User: The target is the DUF4387 domain-containing protein from the Terrabacteria group.

Target sequence: MNTIEQTVKYIRSKNAGPFWLTIDAFCNSAEDTRKVADAFEREREFIAHTYKVKPEDILVFCLNDIQVAKVSFPRVPIEGSRDERDMHGGQQYVSLLDILC

Starting minibinder sequence: GLSEEHRRLLKRAVRLSRRYLKKLKEEGLLTEEEVEAMVKQFKRMLRKRSPEEQLELIRYAVEYMAEHGEDVDVEDFLLSDDDDDDFDFDDDQ

The predicted pose of the binder on its target:
Amino acid sequence: MNTIEQTVKYIRSKNAGPFWLTIDAFCNSAEDTRKVADAFEREREFIAHTYKVKPEDILVFCLNDIQVAKVSFPRVPIEGSRDERDMHGGQQYVSLLDILC
Amino acid sequence: GLSEEHRRLLKRAVRLSRRYLKKLKEEGLLTEEEVEAMVKQFKRMLRKRSPEEQLELIRYAVEYMAEHGEDVDVEDFLLSDDDDDDFDFDDDQ
Repeated sequence: MNTIEQTVKYIRSKNAGPFWLTIDAFCNSAEDTRKVADAFEREREFIAHTYKVKPEDILVFCLNDIQVAKVSFPRVPIEGSRDERDMHGGQQYVSLLDILC
Repeated sequence: GLSEEHRRLLKRAVRLSRRYLKKLKEEGLLTEEEVEAMVKQFKRMLRKRSPEEQLELIRYAVEYMAEHGEDVDVEDFLLSDDDDDDFDFDDDQ
């Protein structure tokens, strides 16, 4: 069983304006792409906690044709989490690297 | 419930969200299907927030545009009357 870091070719995060964060995991095969996407789905609660979002607001995509597994969510305040706006400092994918897939 | 001005601002927030997602699509980073799913999710998220949380999100967006020198004019965002679109609080779907 490998971590996401050991499985992917490359991982990056991008903002889409003020609201959205998307994290793309570029994989070496369709099989690995499915494994990473399944790991994102399995760890939905962990991801929600990490980024201070609601689990139901997280979208997971498995793009087999281009071998990308993607997790995307709106970064909006939820009740009680407003003060954590700066916690990710520009490497917004790092907390996901140790997830097992 | 919500005042007409508040509802207009929410519609503008949805348009703003779609605009930024379309920029990523034009760069080849999102598909059209992803953009539509993300916009739908954004609308669902807004409907579940309190009016106070909605206004806070709008204030955050205005601050973001002011700080980042975006193509979207902050004054146009706040004052535009073009809000006849695809988001209605009376529409749950």

Reply: Structures and binding changes alike come from a prediction model's assessment of each variant, not from measurement.

User: The first trial makes the binder replacements L29E, in a loop, and Y64M, in helix 3. What happens?

Reply: Predicted binding is about the same, so the starting design remains the reference, the best design so far. E29 trades leucine's contact with target K14 for salt bridges to target R12 and K14, keeping its backbone hydrogen bond to target K70. Binder residue 64 leaves target G17 and P18 for R75. The gains and losses may cancel.

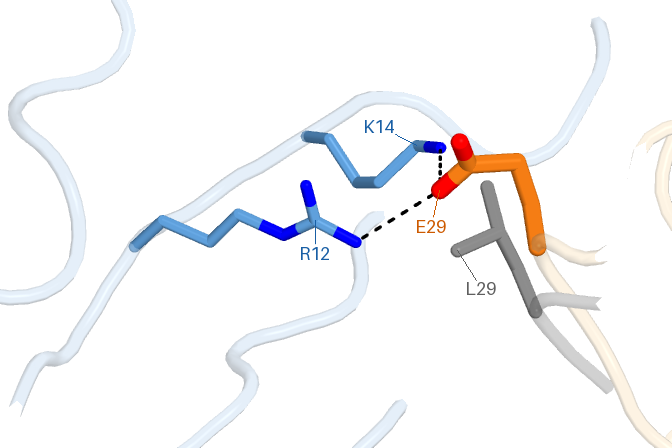
L29E is shown with the old side chain in gray, the new one in orange, and target R12 and K14 in blue. Only one of the repeated predictions is pictured each time, with dashes for its possible hydrogen bonds; only those that persist from model to model count as bonds in the text.

User: What about L21W in helix 1 with Y60F in helix 3?

Reply: The pair is expected to reduce affinity sharply and is discarded. Binder residue 21 still meets target W20, but nearby binder L16 and S17 lose target F19, suggesting that the larger ring displaces helix 1. Binder residue 60 also moves from target P18 to R75 and P77, so neither replacement can be blamed alone.

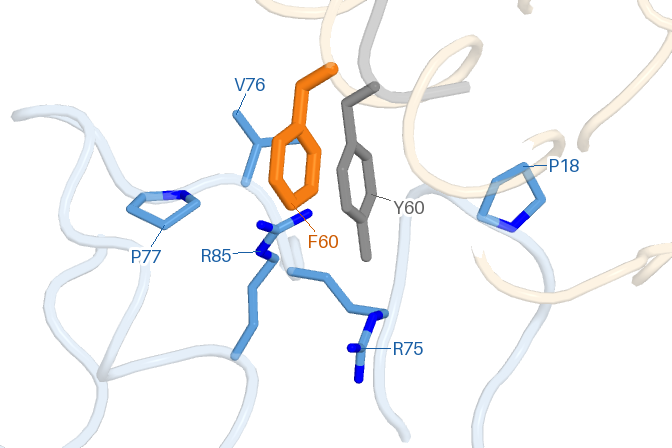
Y60F is shown with target P18, R75 and P77.

User: And L24F in helix 1 with Y64W?

Reply: The modelled interface improves, and this variant becomes the reference. F24 keeps leucine's contacts with target K14 and A16 and adds N15. W64 lies against target G17 and P18, as tyrosine does, while binder Y60 gains a hydrogen bond to the P18 backbone. Broader rings plausibly cover this stretch of the target better, though their separate contributions are unknown.

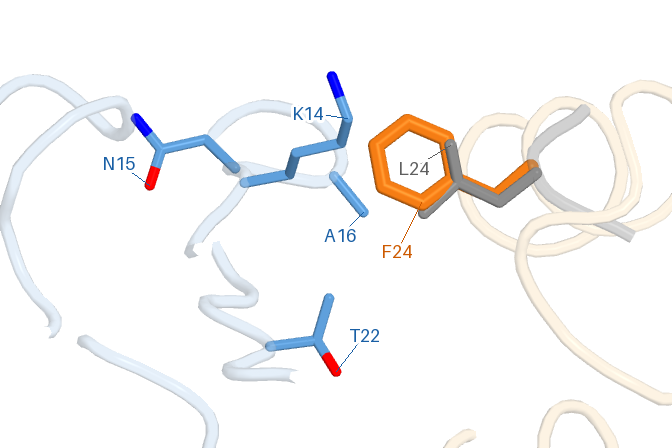
L24F is shown beside target K14, N15 and A16.

User: How does F42W in helix 2 fare?

Reply: It scores far below the reference. Phenylalanine touches target F19, W20 and P74, whereas tryptophan keeps only the first two. Binder S17 also loses its hydrogen bond to target W20. This hydrophobic site seems to have little room for a larger ring.

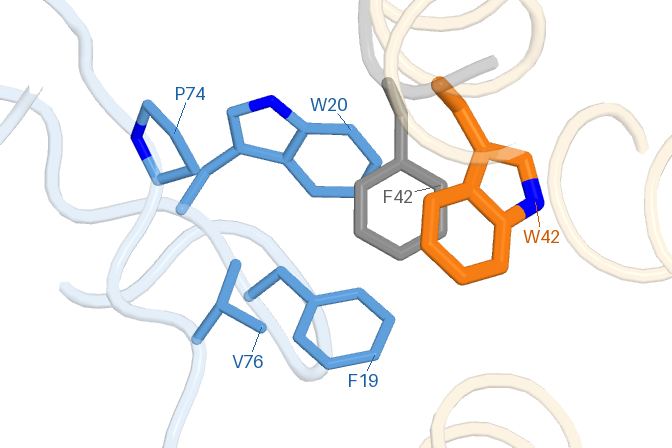
F42W is shown among target F19, W20, P74 and V76.

User: What do E34Y and Q41Y, both in helix 2, do?

Reply: They are predicted to diminish binding greatly. Y34 cannot make glutamate's salt bridge with target K70, and Y41 loses glutamine's hydrogen bond to the backbone of target E56. The binder shifts, with helix 1 losing contacts at target P18 and F19. The rings find hydrophobic partners, but these apparently cannot replace the polar links.

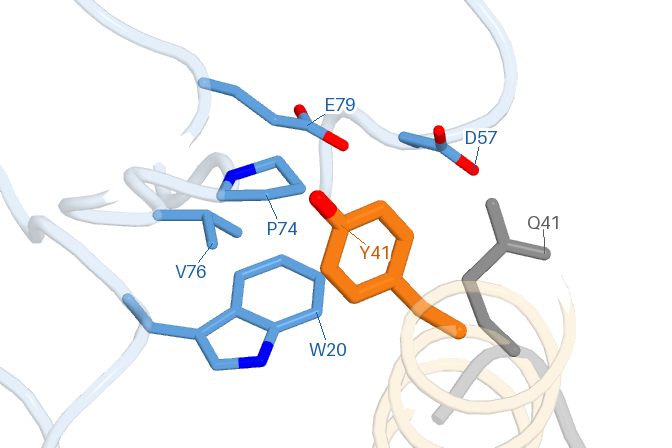
Q41Y is shown near target W20, D57, P74 and V76, with the old binder overlaid on the new pose.

User: What comes of E34G with W64L?

Reply: This is a much poorer predicted binder. It cannot be placed reliably on the target, so its contacts are unknown. Glycine removes the salt bridge to target K70 and may loosen helix 2, while leucine offers target G17 and P18 less surface than tryptophan. Either could contribute.

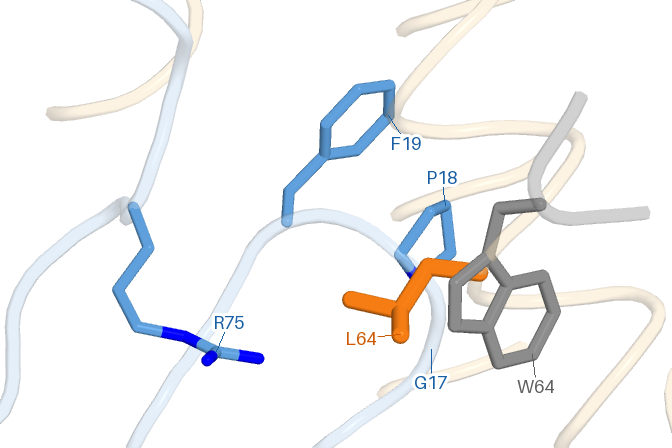
W64L is shown near target G17 and P18, with the variant overlaid on the earlier design's pose.

User: How about L21R with F42L?

Reply: The modelled interface deteriorates severely. Binder residue 21 gives up target W20 without finding a lasting partner, and L42 retains target F19 but loses W20 and P74. The binder settles in a different position. Both replacements withdraw hydrophobic cover from target W20, a likely reason for the decline.

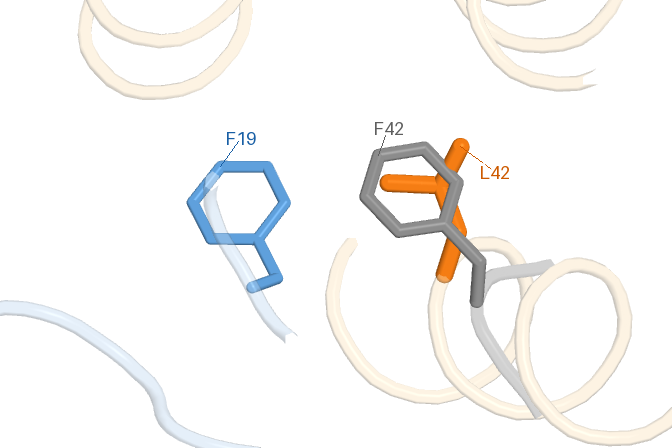
F42L is shown beside target F19, with the old binder overlaid on the new pose.

User: What does L57V in helix 3 do?

Reply: It is expected to enhance affinity, and joins L24F and Y64W in the reference. Valine touches target F19 and V76, just as leucine does, so its own contacts do not explain the gain. Binder Y60 now reaches target F19, hinting that the shorter side chain lets helix 3 settle more snugly.

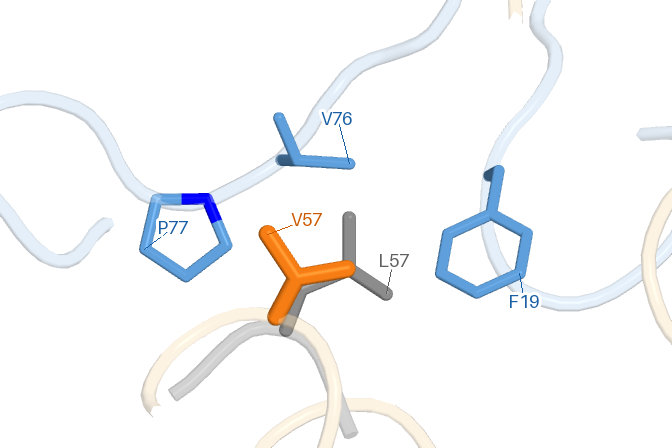
L57V is shown with target F19, V76 and P77.

User: And E56Q, in the same helix?

Reply: Predicted binding hardly moves, so the reference keeps E56. Glutamate only grazes target P77, and glutamine only grazes target P77 and E79. The charge seems to matter little at this edge of the interface.

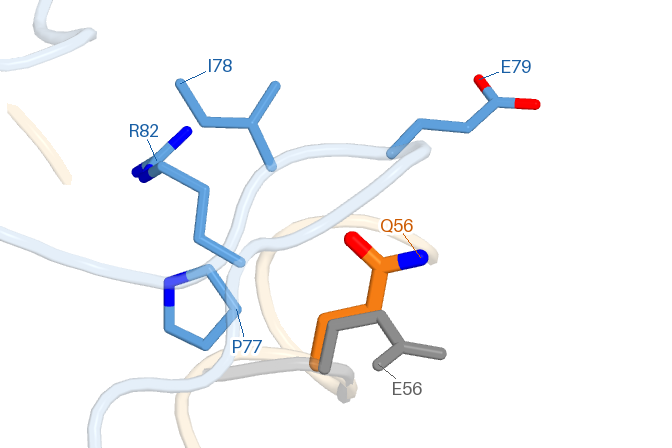
E56Q is shown near target P77, E79 and R82.

User: What about K48G in helix 2 with Y60I?

Reply: The variant scores about level with the reference and is not kept. Glycine removes a glancing contact with target E56. I60 holds target F19 and P77 but loses tyrosine's contacts with target P18 and R85, including the hydrogen bond. That bond appears dispensable here, although a new one from binder Q41 to the backbone of target D57 may compensate.

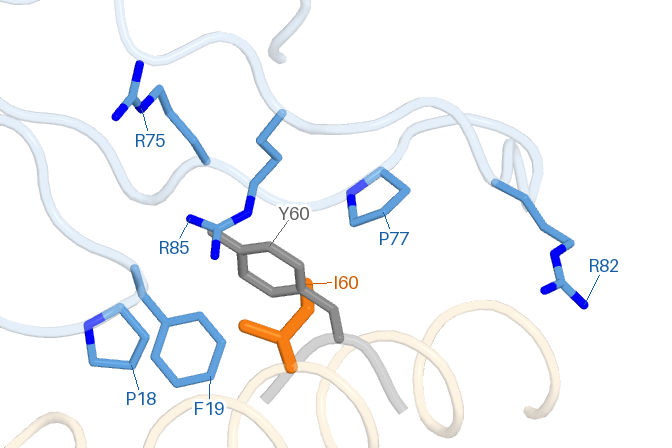
Y60I is shown with target P18, F19, P77 and R85.

User: How does M38T in helix 2 turn out?

Reply: A large drop in affinity is predicted. Threonine still touches target W20 and L59, but binder Y20, L21 and L29 lose target A16, W20 and K14, respectively. Methionine's long, flexible chain may fill this space in a way that seats the surrounding residues, and threonine is also less suited to a helix.

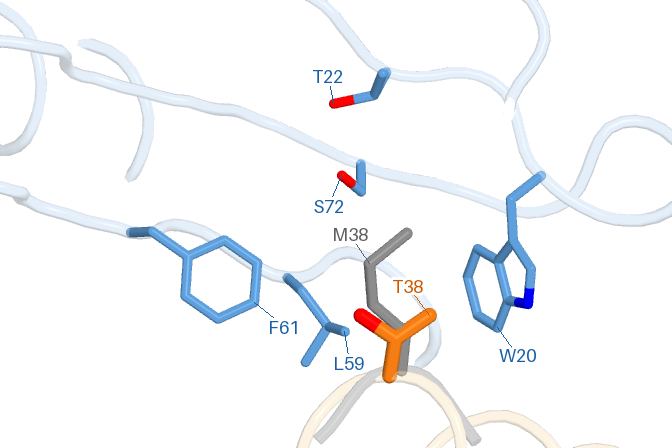
M38T is shown among target W20, L59 and F61.

User: What if E56Q is paired with F87Y, in the binder's tail?

Reply: The modelled interface is essentially unchanged, and neither is carried forward. Binder residue 56 still only brushes target P77, and residue 87 has no lasting contact with either ring.

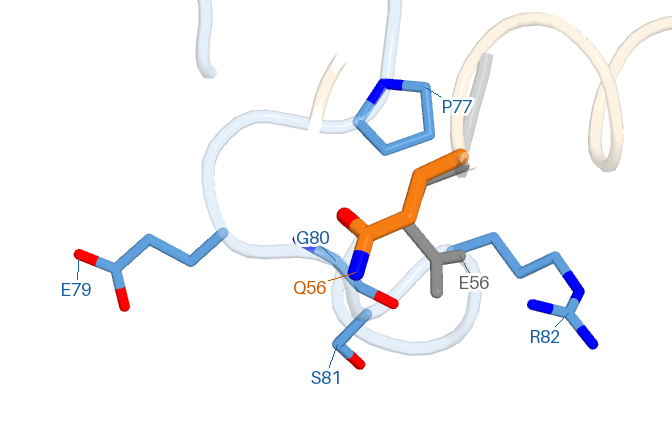
E56Q is shown alongside target P77, E79 and R82.

User: What happens with E63L in helix 3?

Reply: Expected affinity stays about the same, and the reference stands. Glutamate's salt bridge with target R82 disappears, and leucine finds no regular partner. Salt bridges exposed to water often contribute little, which may be the case here.

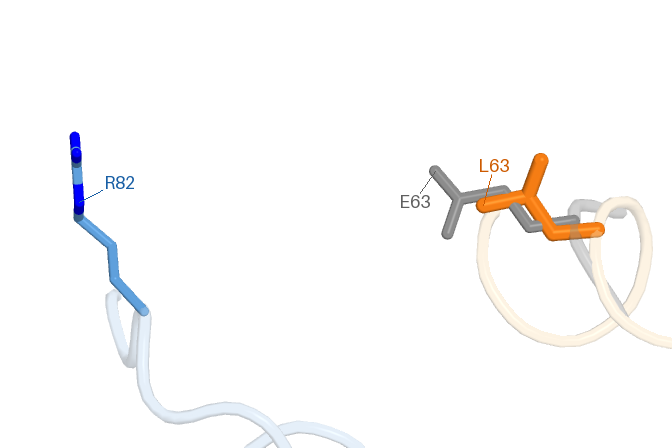
E63L is shown with target R82.

User: And E53N, also in helix 3, with W64M?

Reply: Together they make a poorer predicted binder. Unlike glutamate, N53 engages the target, touching E79 and hydrogen bonding to the P77 backbone. However, M64 keeps target P18 while losing G17, and binder Y60 leaves target P18 and F19. The new polar links apparently fail to make up for reduced coverage of that loop.

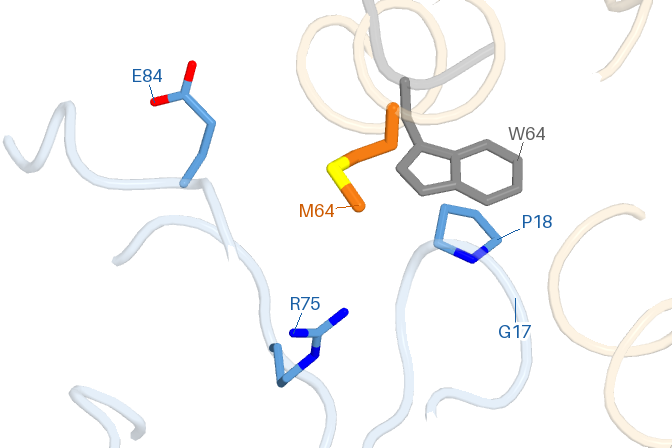
W64M is shown near target G17, P18 and R75.

User: What does L16K in helix 1 do?

Reply: It is predicted to diminish binding substantially. Leucine rests against target P18 and F19, while lysine keeps only F19. Binder F42 also loses target P74, and binder Y60 loses its hydrogen bond to target P18. A charged side chain is probably a poor match for these nonpolar rings.

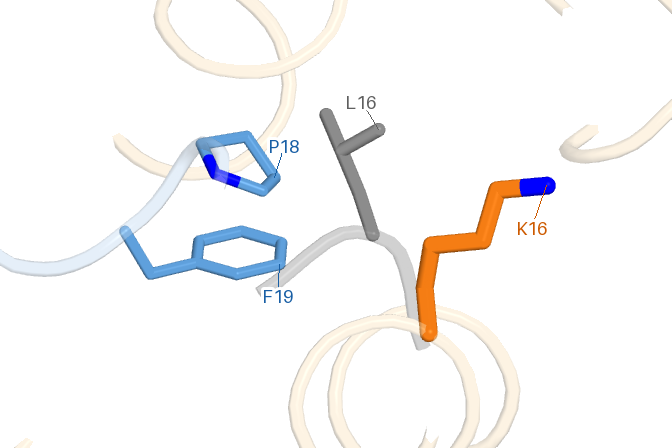
L16K is shown beside target P18 and F19.

User: How do Y60M and W64F fare together?

Reply: They score about even with the reference, which is retained. M60 keeps target F19 and P77 without tyrosine's hydrogen bond, much as isoleucine does. F64 covers target G17 and P18 like tryptophan, suggesting that a smaller aromatic ring can serve.

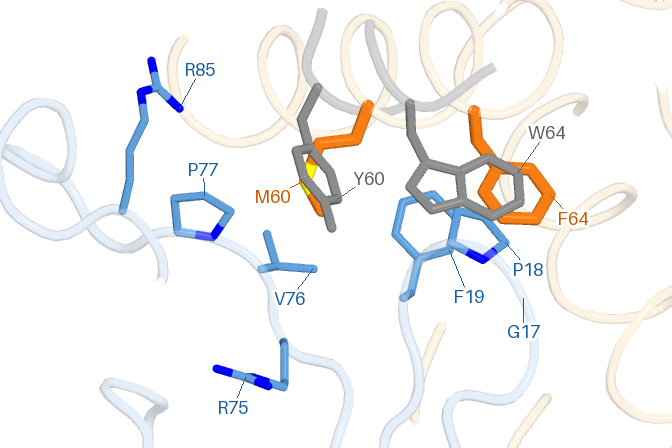
Y60M and W64F are shown with target G17, P18, F19 and P77.

User: What about binder R12K with A61G, the latter in helix 3?

Reply: Little change in affinity is expected, and neither is adopted. Binder residue 12 has no persistent target contact as arginine or lysine. Alanine at 61 touches target F19, whereas glycine only skims P18 and F19, so the methyl group seems to add little.

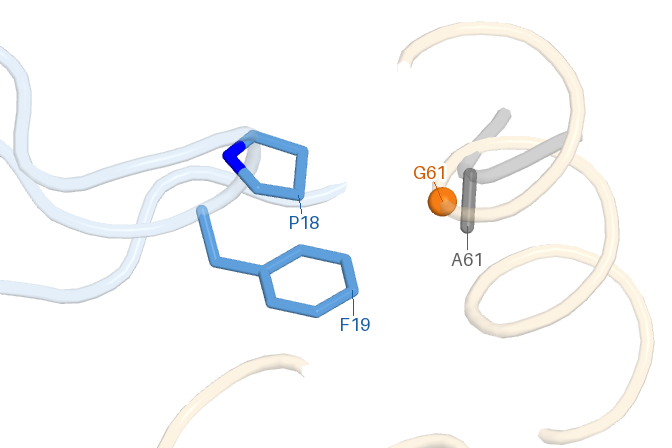
A61G is shown near target P18 and F19.

User: And A61W with W64Y?

Reply: The modelled interface deteriorates markedly. W61 keeps target F19 and adds P18 and a hydrogen bond to the R75 backbone, while Y64 loses target G17. Binder L16, F42 and V57 lose target P18, P74 and F19, respectively. Since the starting design accommodates Y64, crowding by W61 is the likelier cause, though this trial does not isolate it.

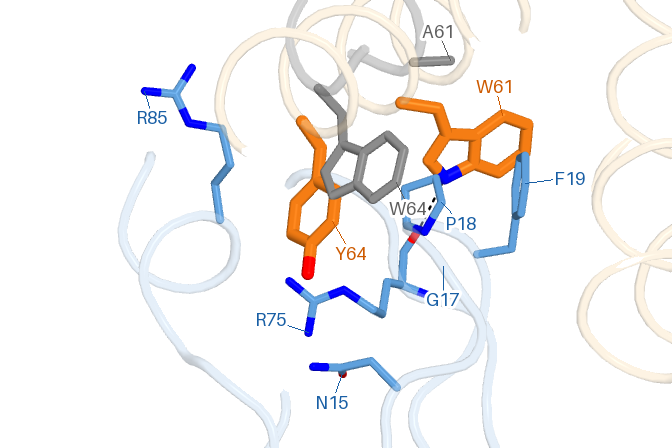
A61W and W64Y are shown with target G17, P18, F19 and R75.

User: Which design is best overall, and what does this target want from a binder?

Reply: The design carrying L24F, L57V and Y64W is best, and is a far better predicted binder than the starting one.

Final sequence: GLSEEHRRLLKRAVRLSRRYLKKFKEEGLLTEEEVEAMVKQFKRMLRKRSPEEQLEVIRYAVEWMAEHGEDVDVEDFLLSDDDDDDFDFDDDQ

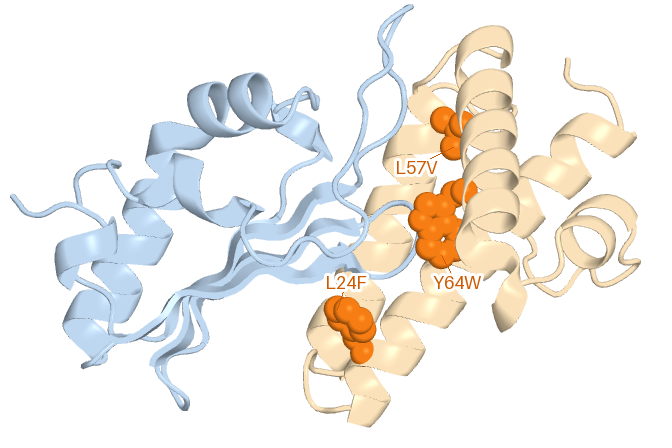
The final complex is shown with the target in pale blue, the binder in pale orange, and side chains that differ from the start as orange spheres.

The predictions favor a closely fitted hydrophobic surface around target P18, F19 and W20. Single replacements give the clearest evidence: the binder does better with nonpolar leucine at 16, long methionine at 38, phenylalanine at 42 and compact valine at 57. Paired replacements suggest keeping leucine at 21 and placing aromatic rings at 24 and 64, along the target stretch from K14 to P18.

Binder E34 and Q41 appear worth preserving for their polar links to target K70 and the E56 backbone, though neither is changed alone. Binder S17, Y20 and M45 also line the interface but are untested. There is more freedom at binder positions 56 and 63, and position 60 accepts isoleucine or methionine in the pairs tried.

The predictions disfavor positive charge at binder position 16, a short polar side chain at 38 and extra bulk at 42, and probably also charge or bulk at 21 and a large ring at 61. Added contacts bring no predicted benefit in these trials when the fit around the target's hydrophobic patch suffers.